# Editing a nanobody against a Chitinophagaceae helix-turn-helix protein

The surface covered by the nanobody (VHH) comprised a helix face, adjoining strands and charged loops of the target, an HTH domain-containing protein from Chitinophagaceae. All structures were computed, and the outcomes were derived from them rather than measured.

Target sequence: MKIYFYRISAIDQCIQSECTGDAQRLATHLGIARSTLFKYLNDMKELGAPIDYCRRRKTFYYKYKGFFMLHFRQR

Starting nanobody: QVQLQESGGGSVQAGGSLRLSCVASGSVSSINFMDWYRQAPGKQRELVAGISSTGRITYGDFVKGRFTISRDNAKNTVYLQMDSLKPEDTAVYYCAADQGGDGFESEDYWGHGTQVTVSS

Modelled complex:
Amino acid sequence: MKIYFYRISAIDQCIQSECTGDAQRLATHLGIARSTLFKYLNDMKELGAPIDYCRRRKTFYYKYKGFFMLHFRQR
Amino acid sequence: QVQLQESGGGSVQAGGSLRLSCVASGSVSSINFMDWYRQAPGKQRELVAGISSTGRITYGDFVKGRFTISRDNAKNTVYLQMDSLKPEDTAVYYCAADQGGDGFESEDYWGHGTQVTVSS
């Protein structure tokens, strides 16, 4: 559970950099299998992250600015 | 479909300036990177400058502060201000853009290119 959120946060930081490399390079950087990376990417996409991949630039990127939120709210 | 149209190329003497423009038209939603590449005769196409929809800018190492890229998202237009031009900047300059799809892959589009010639 904690590793899951850590992985999403790490992937988010990489994608924001717009300098990730292809899927294999990004997965290697994160220490996970390529198939595991796509599981995370699909989860992030289902949560609303506008992820795409540019072959010319060899990078994943967000189509528009956004952020992930997890917070405790005071009532 | 996205169409890219370059303009602003021409001939100048060394030390001169040119301003290139590239306008994206058609189905322009989800365009991210808008980039300038150049290709001189007998050389490979190389990135000159690029700018993402979020404002992140990249320059090729040879630019060394001589060129400035900017973008007007409302007009889907990217500009390249080229100052202190050198004969080695002589090339065809191409605009490229990528458009996000429904998978994890974007589609690339290229303009026809505009000639820049710098004489000594």
């Amino acid at each position: 559970m904690k590793i899951y959120f850590y992985r999403i946060s790490a992937i988010d930081q990489c994608i924001q950099s717009e300098c990730t490399g292809d899927a294999q390079r990004l997965a290697t950087h994160l220490g996970i299998a390529r198939s595991t990376l796509f599981k995370y990417l699909n989860d992030m996409k289902e949560l609303g992250a506008p992820i795409d991949y540019c072959r010319r630039r060899k990078t994943f990127y967000y189509k528009y600015k956004g952020f992930f939120m997890l917070h405790f709210r005071q009532r | 479909q996205v169409q890219l149209q370059e303009s602003g190329g021409g001939s100048v003497q060394a030390g001169g300036s040119l301003r290139l423009s590239c306008v994206a038209s058609g189905s322009v939603s989800s365009i991210n990177f808008m980039d300038w590449y150049r290709q001189a005769p007998g050389k490979q196409r190389e990135l000159v400058a690029g700018i993402s929809s979020t404002g992140r800018i990249t320059y090729g190492d040879f630019v060394k502060g001589r060129f400035t890229i900017s973008r007007d998202n409302a007009k889907n237009t990217v500009y390249l201000q080229m100052d202190s031009l050198k004969p080695e900047d002589t090339a065809v300059y191409y605009c490229a853009a990528d458009q996000g799809g429904d998978g994890f892959e974007s589609e690339d589009y290229w303009g026809h290119g505009t000639q820049v010639t710098v004489s000594s």

Numbering was sequential along each chain, not by antibody convention. Each step edited the parent, the best design so far.

## 1. Positions 35, 53 and 58

The edit p.Asp35Tyr replaced a CDR1 residue salt-bridged to target Arg56 and Arg57. In CDR2, p.Ser53Tyr and p.Thr58Phe replaced residues grazing target Lys63 and Arg57, respectively. The variant showed a large predicted loss in affinity. No reliable pose emerged; lost charge pairing and added bulk were both plausible causes.

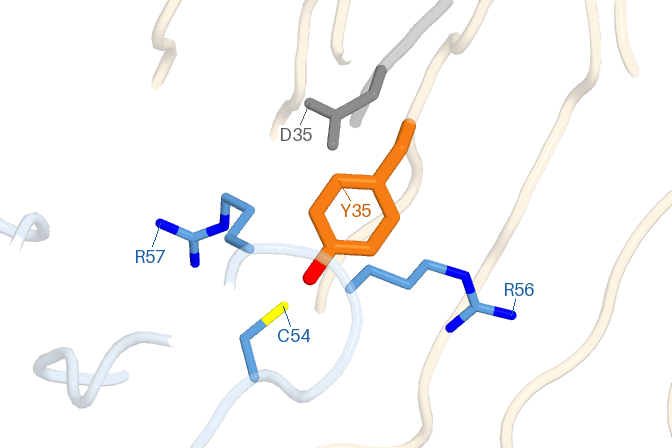
The p.Asp35Tyr site with target Cys54, Arg56 and Arg57, showing the old side chain in gray, the new in orange and target residues in blue. Each close-up shows one of several predicted models, with close polar atoms joined by dashes; only those that persist from model to model count as bonds in the text.

## 2. Positions 32, 101 and 108

This step combined p.Asn32Met, against target Tyr61; p.Gly101Leu, whose backbone had bonded to target Asp52; and p.Asp108Gly, at a CDR3 salt bridge to target Arg56. In a word, the prediction was worse. The placement was uncertain, perhaps because glycine could not pair with the arginine.

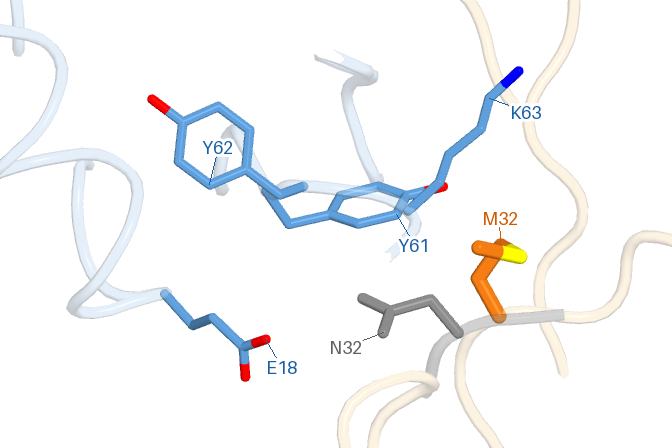
The p.Asn32Met site with target Glu18, Tyr61, Tyr62 and Lys63.

## 3. Positions 33, 54 and 100

In CDR1, p.Phe33Arg removed a ring lying against target Glu18, Cys54, Arg57, Thr59 and Tyr61. Alongside came p.Thr54Asn, at contacts with target Glu18 and Lys65, and p.Gly100Phe, at the interface margin. Computed binding was much weaker. The pose was unresolved, but arginine seemed ill-suited to a site already bordered by target Arg57.

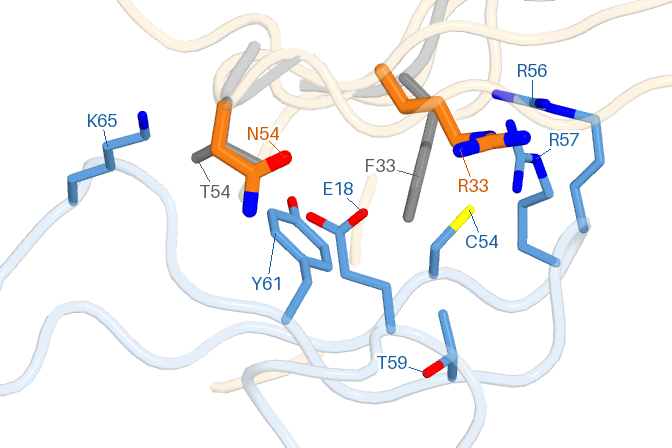
The edits p.Phe33Arg and p.Thr54Asn, overlaid on the parent's pose, with target Glu18, Arg57, Tyr61 and Lys65.

## 4. Positions 96 and 105

In CDR3, p.Ala96Pro altered a contact with target Arg56, and p.Glu105Arg replaced a residue bonded to target Asp52 through its backbone and salt-bridged to Arg55. The variant was predicted to underperform the parent. Without a dependable model, charge repulsion and proline's backbone constraint remained possible explanations.

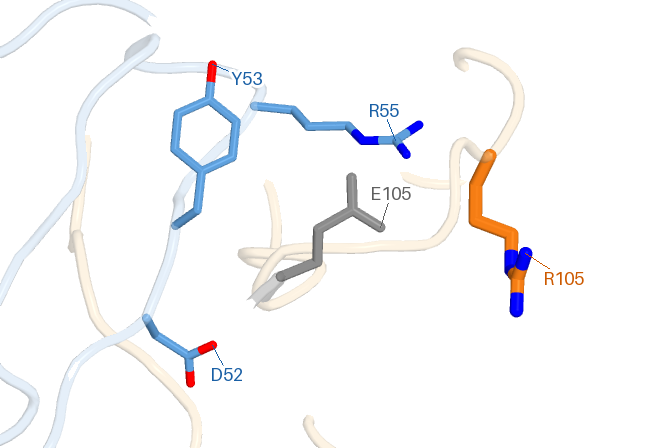
The edit p.Glu105Arg, overlaid on the parent's pose, with target Asp52, Tyr53 and Arg55.

## 5. Positions 33 and 108

The edits p.Phe33Asn and p.Asp108Leu replaced the ring beside target Tyr61 and an acid paired with target Arg56. Relative to the parent, predicted affinity was sharply lowered. No convincing complex formed, plausibly because asparagine offered little packing surface and leucine no charge.

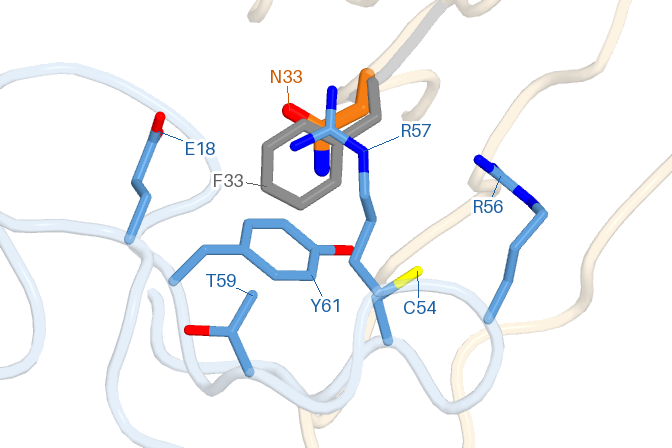
The edit p.Phe33Asn, overlaid on the parent's pose, with target Glu18, Cys54, Arg57 and Tyr61.

## 6. Positions 102 and 104

In CDR3, p.Asp102Asn changed a residue whose backbone bonded to target Lys45, while p.Phe104Trp enlarged a ring touching target Phe38, Leu41, Asn42, Lys45 and Ile51. For predicted binding, the pair was beneficial, and it was carried forward.

Binder Asn102 only brushed target Lys45. The tryptophan kept the ring's contacts except Phe38 and gained a backbone hydrogen bond with target Tyr53, which binder Glu105 now also touched. The loop may have settled better against the strand, though neither edit was isolated.

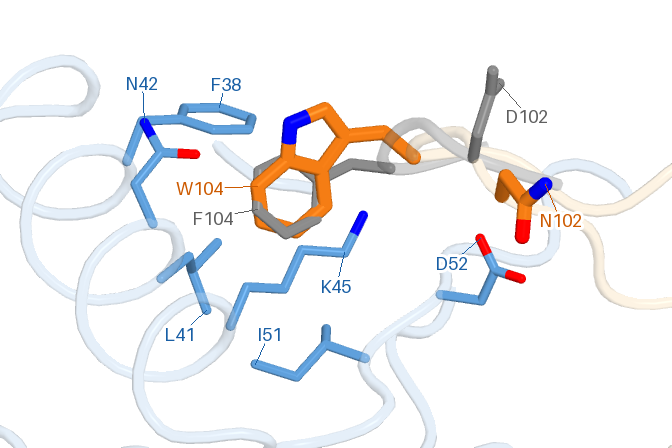
The p.Phe104Trp and p.Asp102Asn sites with target Phe38, Leu41, Asn42, Lys45 and Ile51.

## 7. Positions 33, 100 and 106

Here p.Phe33Gly removed the CDR1 ring, p.Gly100Pro altered a residue skirting target Asp52, and p.Ser106Glu replaced a serine hydrogen-bonded to the backbone of target Tyr53. A large loss in affinity was predicted. The pose was indeterminate; glycine probably left a void, and glutamate may have been too long for the serine's role.

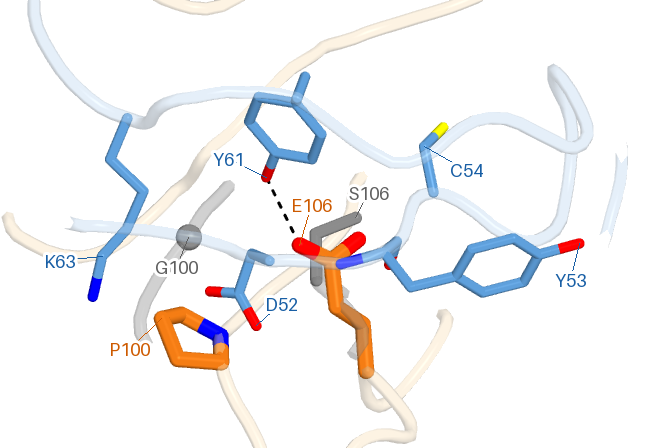
The p.Ser106Glu and p.Gly100Pro sites with target Asp52, Tyr53, Tyr61 and Lys63.

## 8. Positions 98, 100 and 106

The edit p.Asp98Ser replaced a CDR3 acid that touched target Cys54, paired with Arg56 and hydrogen-bonded to Tyr61. It came with the peripheral p.Gly100Arg and with p.Ser106Asp, beside target Tyr53. The computed verdict was far worse. No placement was credible, possibly reflecting the lost salt bridge or an acid brought near target Asp52.

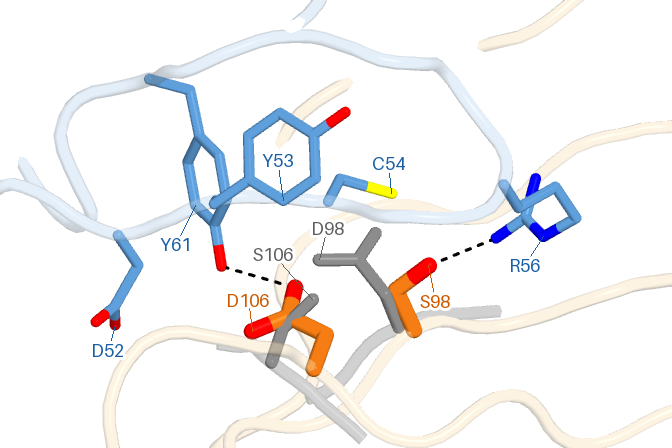
The p.Ser106Asp and p.Asp98Ser sites with target Asp52, Tyr53, Arg56 and Tyr61.

## 9. Positions 98 and 108

Both p.Asp98Phe and p.Asp108Asn replaced salt-bridge partners of target Arg56. Modelling gave much weaker binding and no trustworthy pose. Asparagine preserved shape but not charge, so the result was consistent with this arginine favoring acidic neighbors.

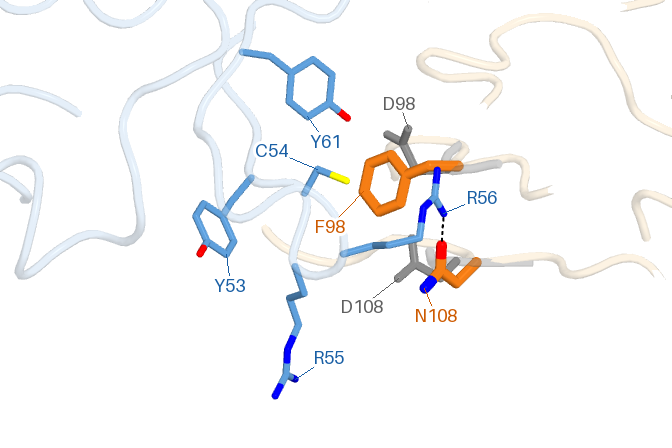
The p.Asp98Phe and p.Asp108Asn sites with target Cys54, Arg55, Arg56 and Tyr61.

## 10. Positions 33 and 50

The edit p.Phe33Lys replaced the ring against target Arg57, and p.Gly50Trp enlarged a CDR2 residue scarcely reaching that arginine. The variant fell far below the parent in predicted binding. Its pose was uncertain; lysine may have been repelled, or tryptophan may have lacked room.

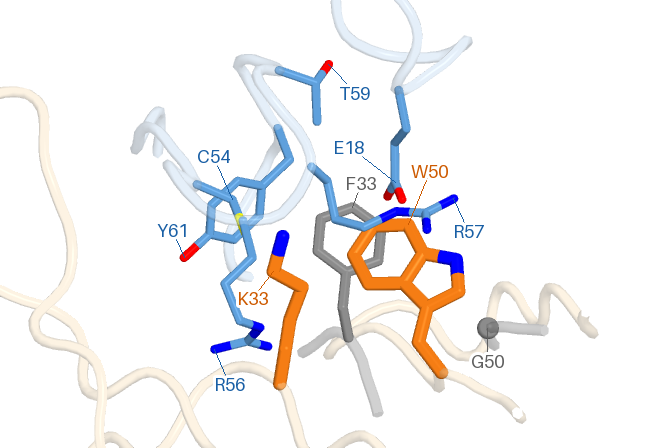
The p.Phe33Lys and p.Gly50Trp sites with target Glu18, Arg56, Arg57 and Tyr61.

## 11. Positions 33, 104 and 105

This step joined p.Phe33Ile, beside target Tyr61; p.Trp104Phe, on the target helix; and p.Glu105Ala, at the salt bridge to target Arg55. Predicted affinity was greatly lowered, with no settled pose. Since phenylalanine had occupied binder position 104 in the starting complex, suspicion fell more on the other edits.

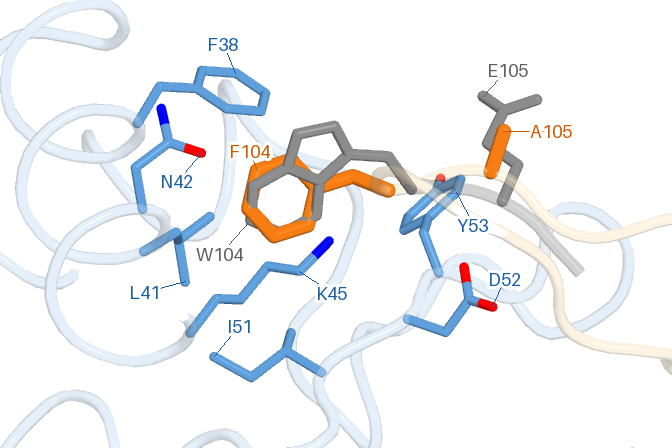
The p.Trp104Phe and p.Glu105Ala sites with target Leu41, Lys45, Ile51 and Tyr53.

## 12. Positions 33 and 52

The edit p.Phe33Met changed the ring touching target Glu18, and p.Ser52Glu replaced a CDR2 hydrogen bond to that glutamate. For computed binding, the pair was strongly detrimental. No reliable complex resulted, perhaps because like charges met or methionine could not match a flat ring.

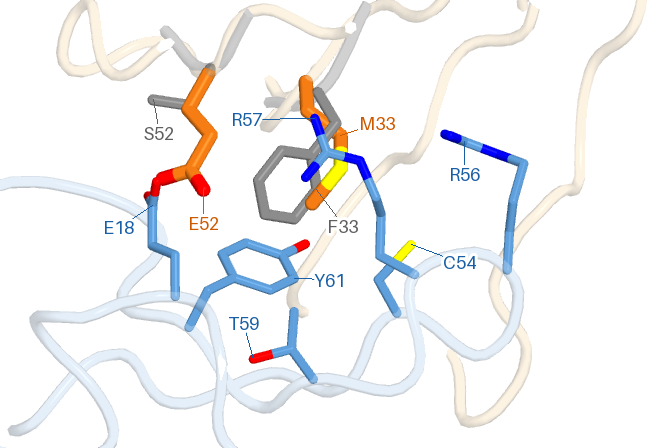
The edits p.Phe33Met and p.Ser52Glu, overlaid on the parent's pose, with target Glu18, Arg57 and Tyr61.

## 13. Positions 30, 32 and 56

In CDR1, p.Ser30Arg changed a residue without steady contacts, and p.Asn32Gly trimmed one against target Tyr61. In CDR2, p.Arg56Lys altered a contact with target Ser17 and Glu18. The variant showed a large predicted gain in affinity and became the parent.

Binder Arg30 reached target Tyr64 and hydrogen-bonded to Gln74, binder Lys56 kept the existing packing, and binder Gly32 nearly left target Tyr61. Binder Ser53 gained hydrogen bonds to the backbone of target Tyr62 and Lys63, while binder Gly101 and Gly103 lost backbone bonds. Wider coverage by CDR1 and CDR2 may have outweighed those losses.

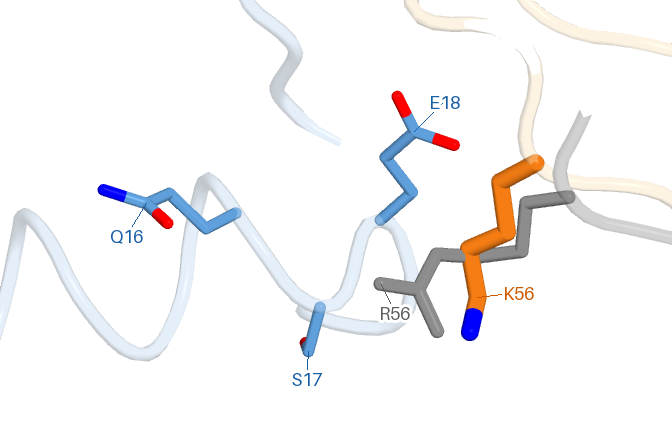
The p.Arg56Lys site with target Gln16, Ser17 and Glu18.

## 14. Positions 30, 35 and 97

Here p.Arg30Thr shortened the side chain reaching target Tyr64 and Gln74, p.Asp35Trp replaced the acid between target Arg56 and Arg57, and p.Ala97Glu changed a marginal neighbor of target Arg56. The prediction, in brief, was far worse. The pose was unresolved; as in step 1, an aromatic at binder position 35 sacrificed salt bridges, a plausible cause.

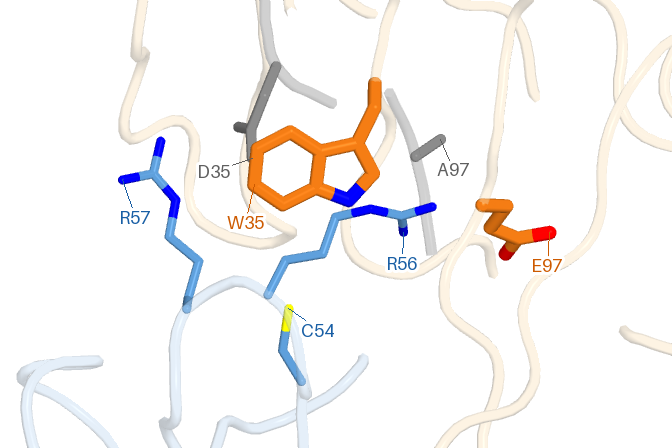
The p.Asp35Trp and p.Ala97Glu sites with target Cys54, Arg56 and Arg57.

## 15. Positions 33, 50 and 96

The edits were p.Phe33Met, against target Tyr61; p.Gly50Glu, near target Arg57; and p.Ala96Tyr, against target Arg56. Computed binding was far weaker, and no convincing placement appeared. Losing the CDR1 ring or crowding the arginines could have been responsible.

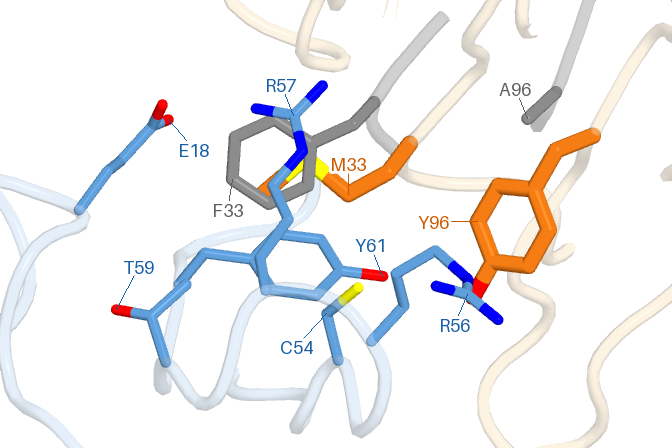
The p.Phe33Met and p.Ala96Tyr sites with target Cys54, Arg56, Arg57 and Tyr61.

## 16. Positions 31, 96 and 104

This step combined p.Ile31Leu, which lacked stable target contacts; p.Ala96Val, against target Arg56; and p.Trp104Phe, on the target helix. The variant was predicted to outbind the parent and replaced it.

Binder Leu31 still made no steady contact, while Val96 and Phe104 kept their predecessors' partners. Binder Gly103 regained a backbone bond to target Lys45, and binder Ser53 lost its bond to target Lys63. Valine may have fitted more snugly, but the contacts did not clearly explain the gain.

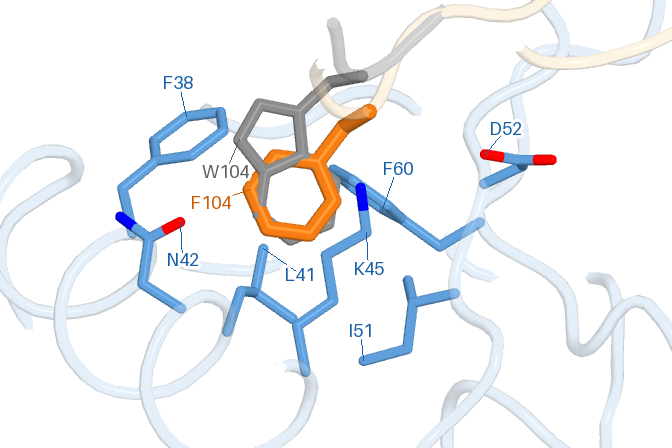
The p.Trp104Phe site with target Phe38, Leu41, Asn42, Lys45 and Ile51.

## 17. Positions 56, 105 and 107

The edit p.Lys56Arg altered contacts with target Ser17 and Glu18, p.Glu105Val replaced a residue touching target Tyr53 and paired with Arg55, and p.Glu107Asp changed one without steady contacts. Predicted affinity was neither raised nor lowered, so the parent stayed.

The binder's new arginine formed a salt bridge with target Glu18, its valine merely rested on target Arg55, and Asp107 remained unengaged. One salt bridge may have compensated for the other.

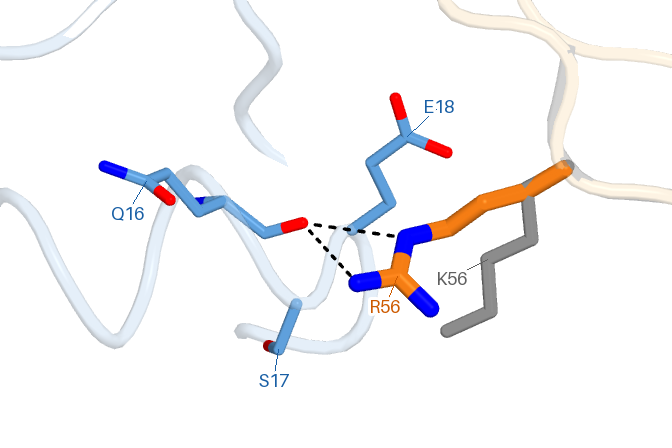
The p.Lys56Arg site with target Gln16, Ser17 and Glu18.

## 18. Positions 104 and 106

The edit p.Phe104Trp enlarged the ring on the target helix, and p.Ser106Thr changed the serine bonded to target Tyr53. For predicted binding, the pair was neutral and was not retained.

Tryptophan kept the same partners. Threonine preserved both hydrogen bonds, presumably because it retained a hydroxyl, and added packing against target Asp52 and Tyr61. Binder Gly103 lost its bond to target Lys45, possibly offsetting this.

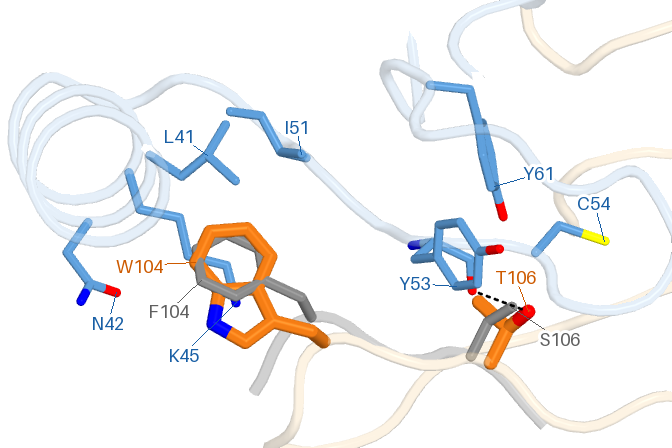
The p.Phe104Trp and p.Ser106Thr sites with target Leu41, Lys45, Ile51, Tyr53 and Tyr61.

## What the predictions favored

The best design came from step 16, with a confidently modelled interface and much stronger predicted binding than the start. It carried p.Ser30Arg, p.Ile31Leu, p.Asn32Gly, p.Arg56Lys, p.Ala96Val and p.Asp102Asn.

Final nanobody: QVQLQESGGGSVQAGGSLRLSCVASGSVSRLGFMDWYRQAPGKQRELVAGISSTGKITYGDFVKGRFTISRDNAKNTVYLQMDSLKPEDTAVYYCVADQGGNGFESEDYWGHGTQVTVSS

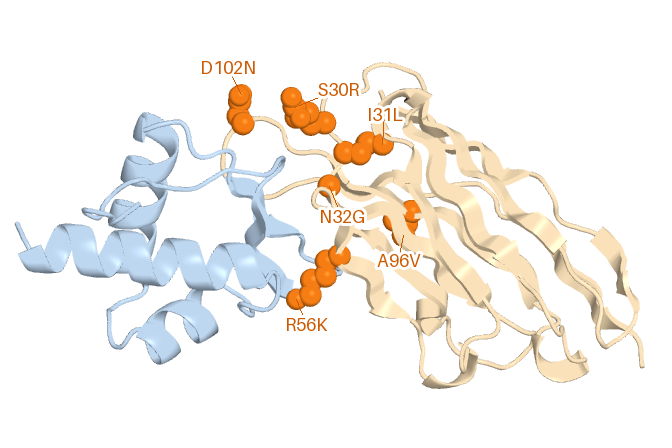
The final complex, with the target in pale blue, the binder in pale orange and side chains differing from the start as orange spheres.

Because edits always came in groups, individual preferences remained inferences. The predictions favored aspartates at binder positions 35, 98 and 108 around target Arg56, and phenylalanine at binder position 33 against target Cys54, Arg57 and Tyr61. On the binder's CDR3, position 104 suited either phenylalanine or tryptophan against the target helix, and position 106 a small hydroxyl residue beside target Tyr53.

Target Glu18 was matched by binder Ser52, Thr54 and a basic residue at 56. Binder Arg30, reaching target Tyr64, and the compact Gly32 and Val96 accompanied predicted gains, whereas the salt bridge from binder Glu105 appeared replaceable. The predictions argued against removing the ring at binder position 33, neutralizing the three aspartates, placing acids at 52 or 106, or crowding the target's arginines with large side chains.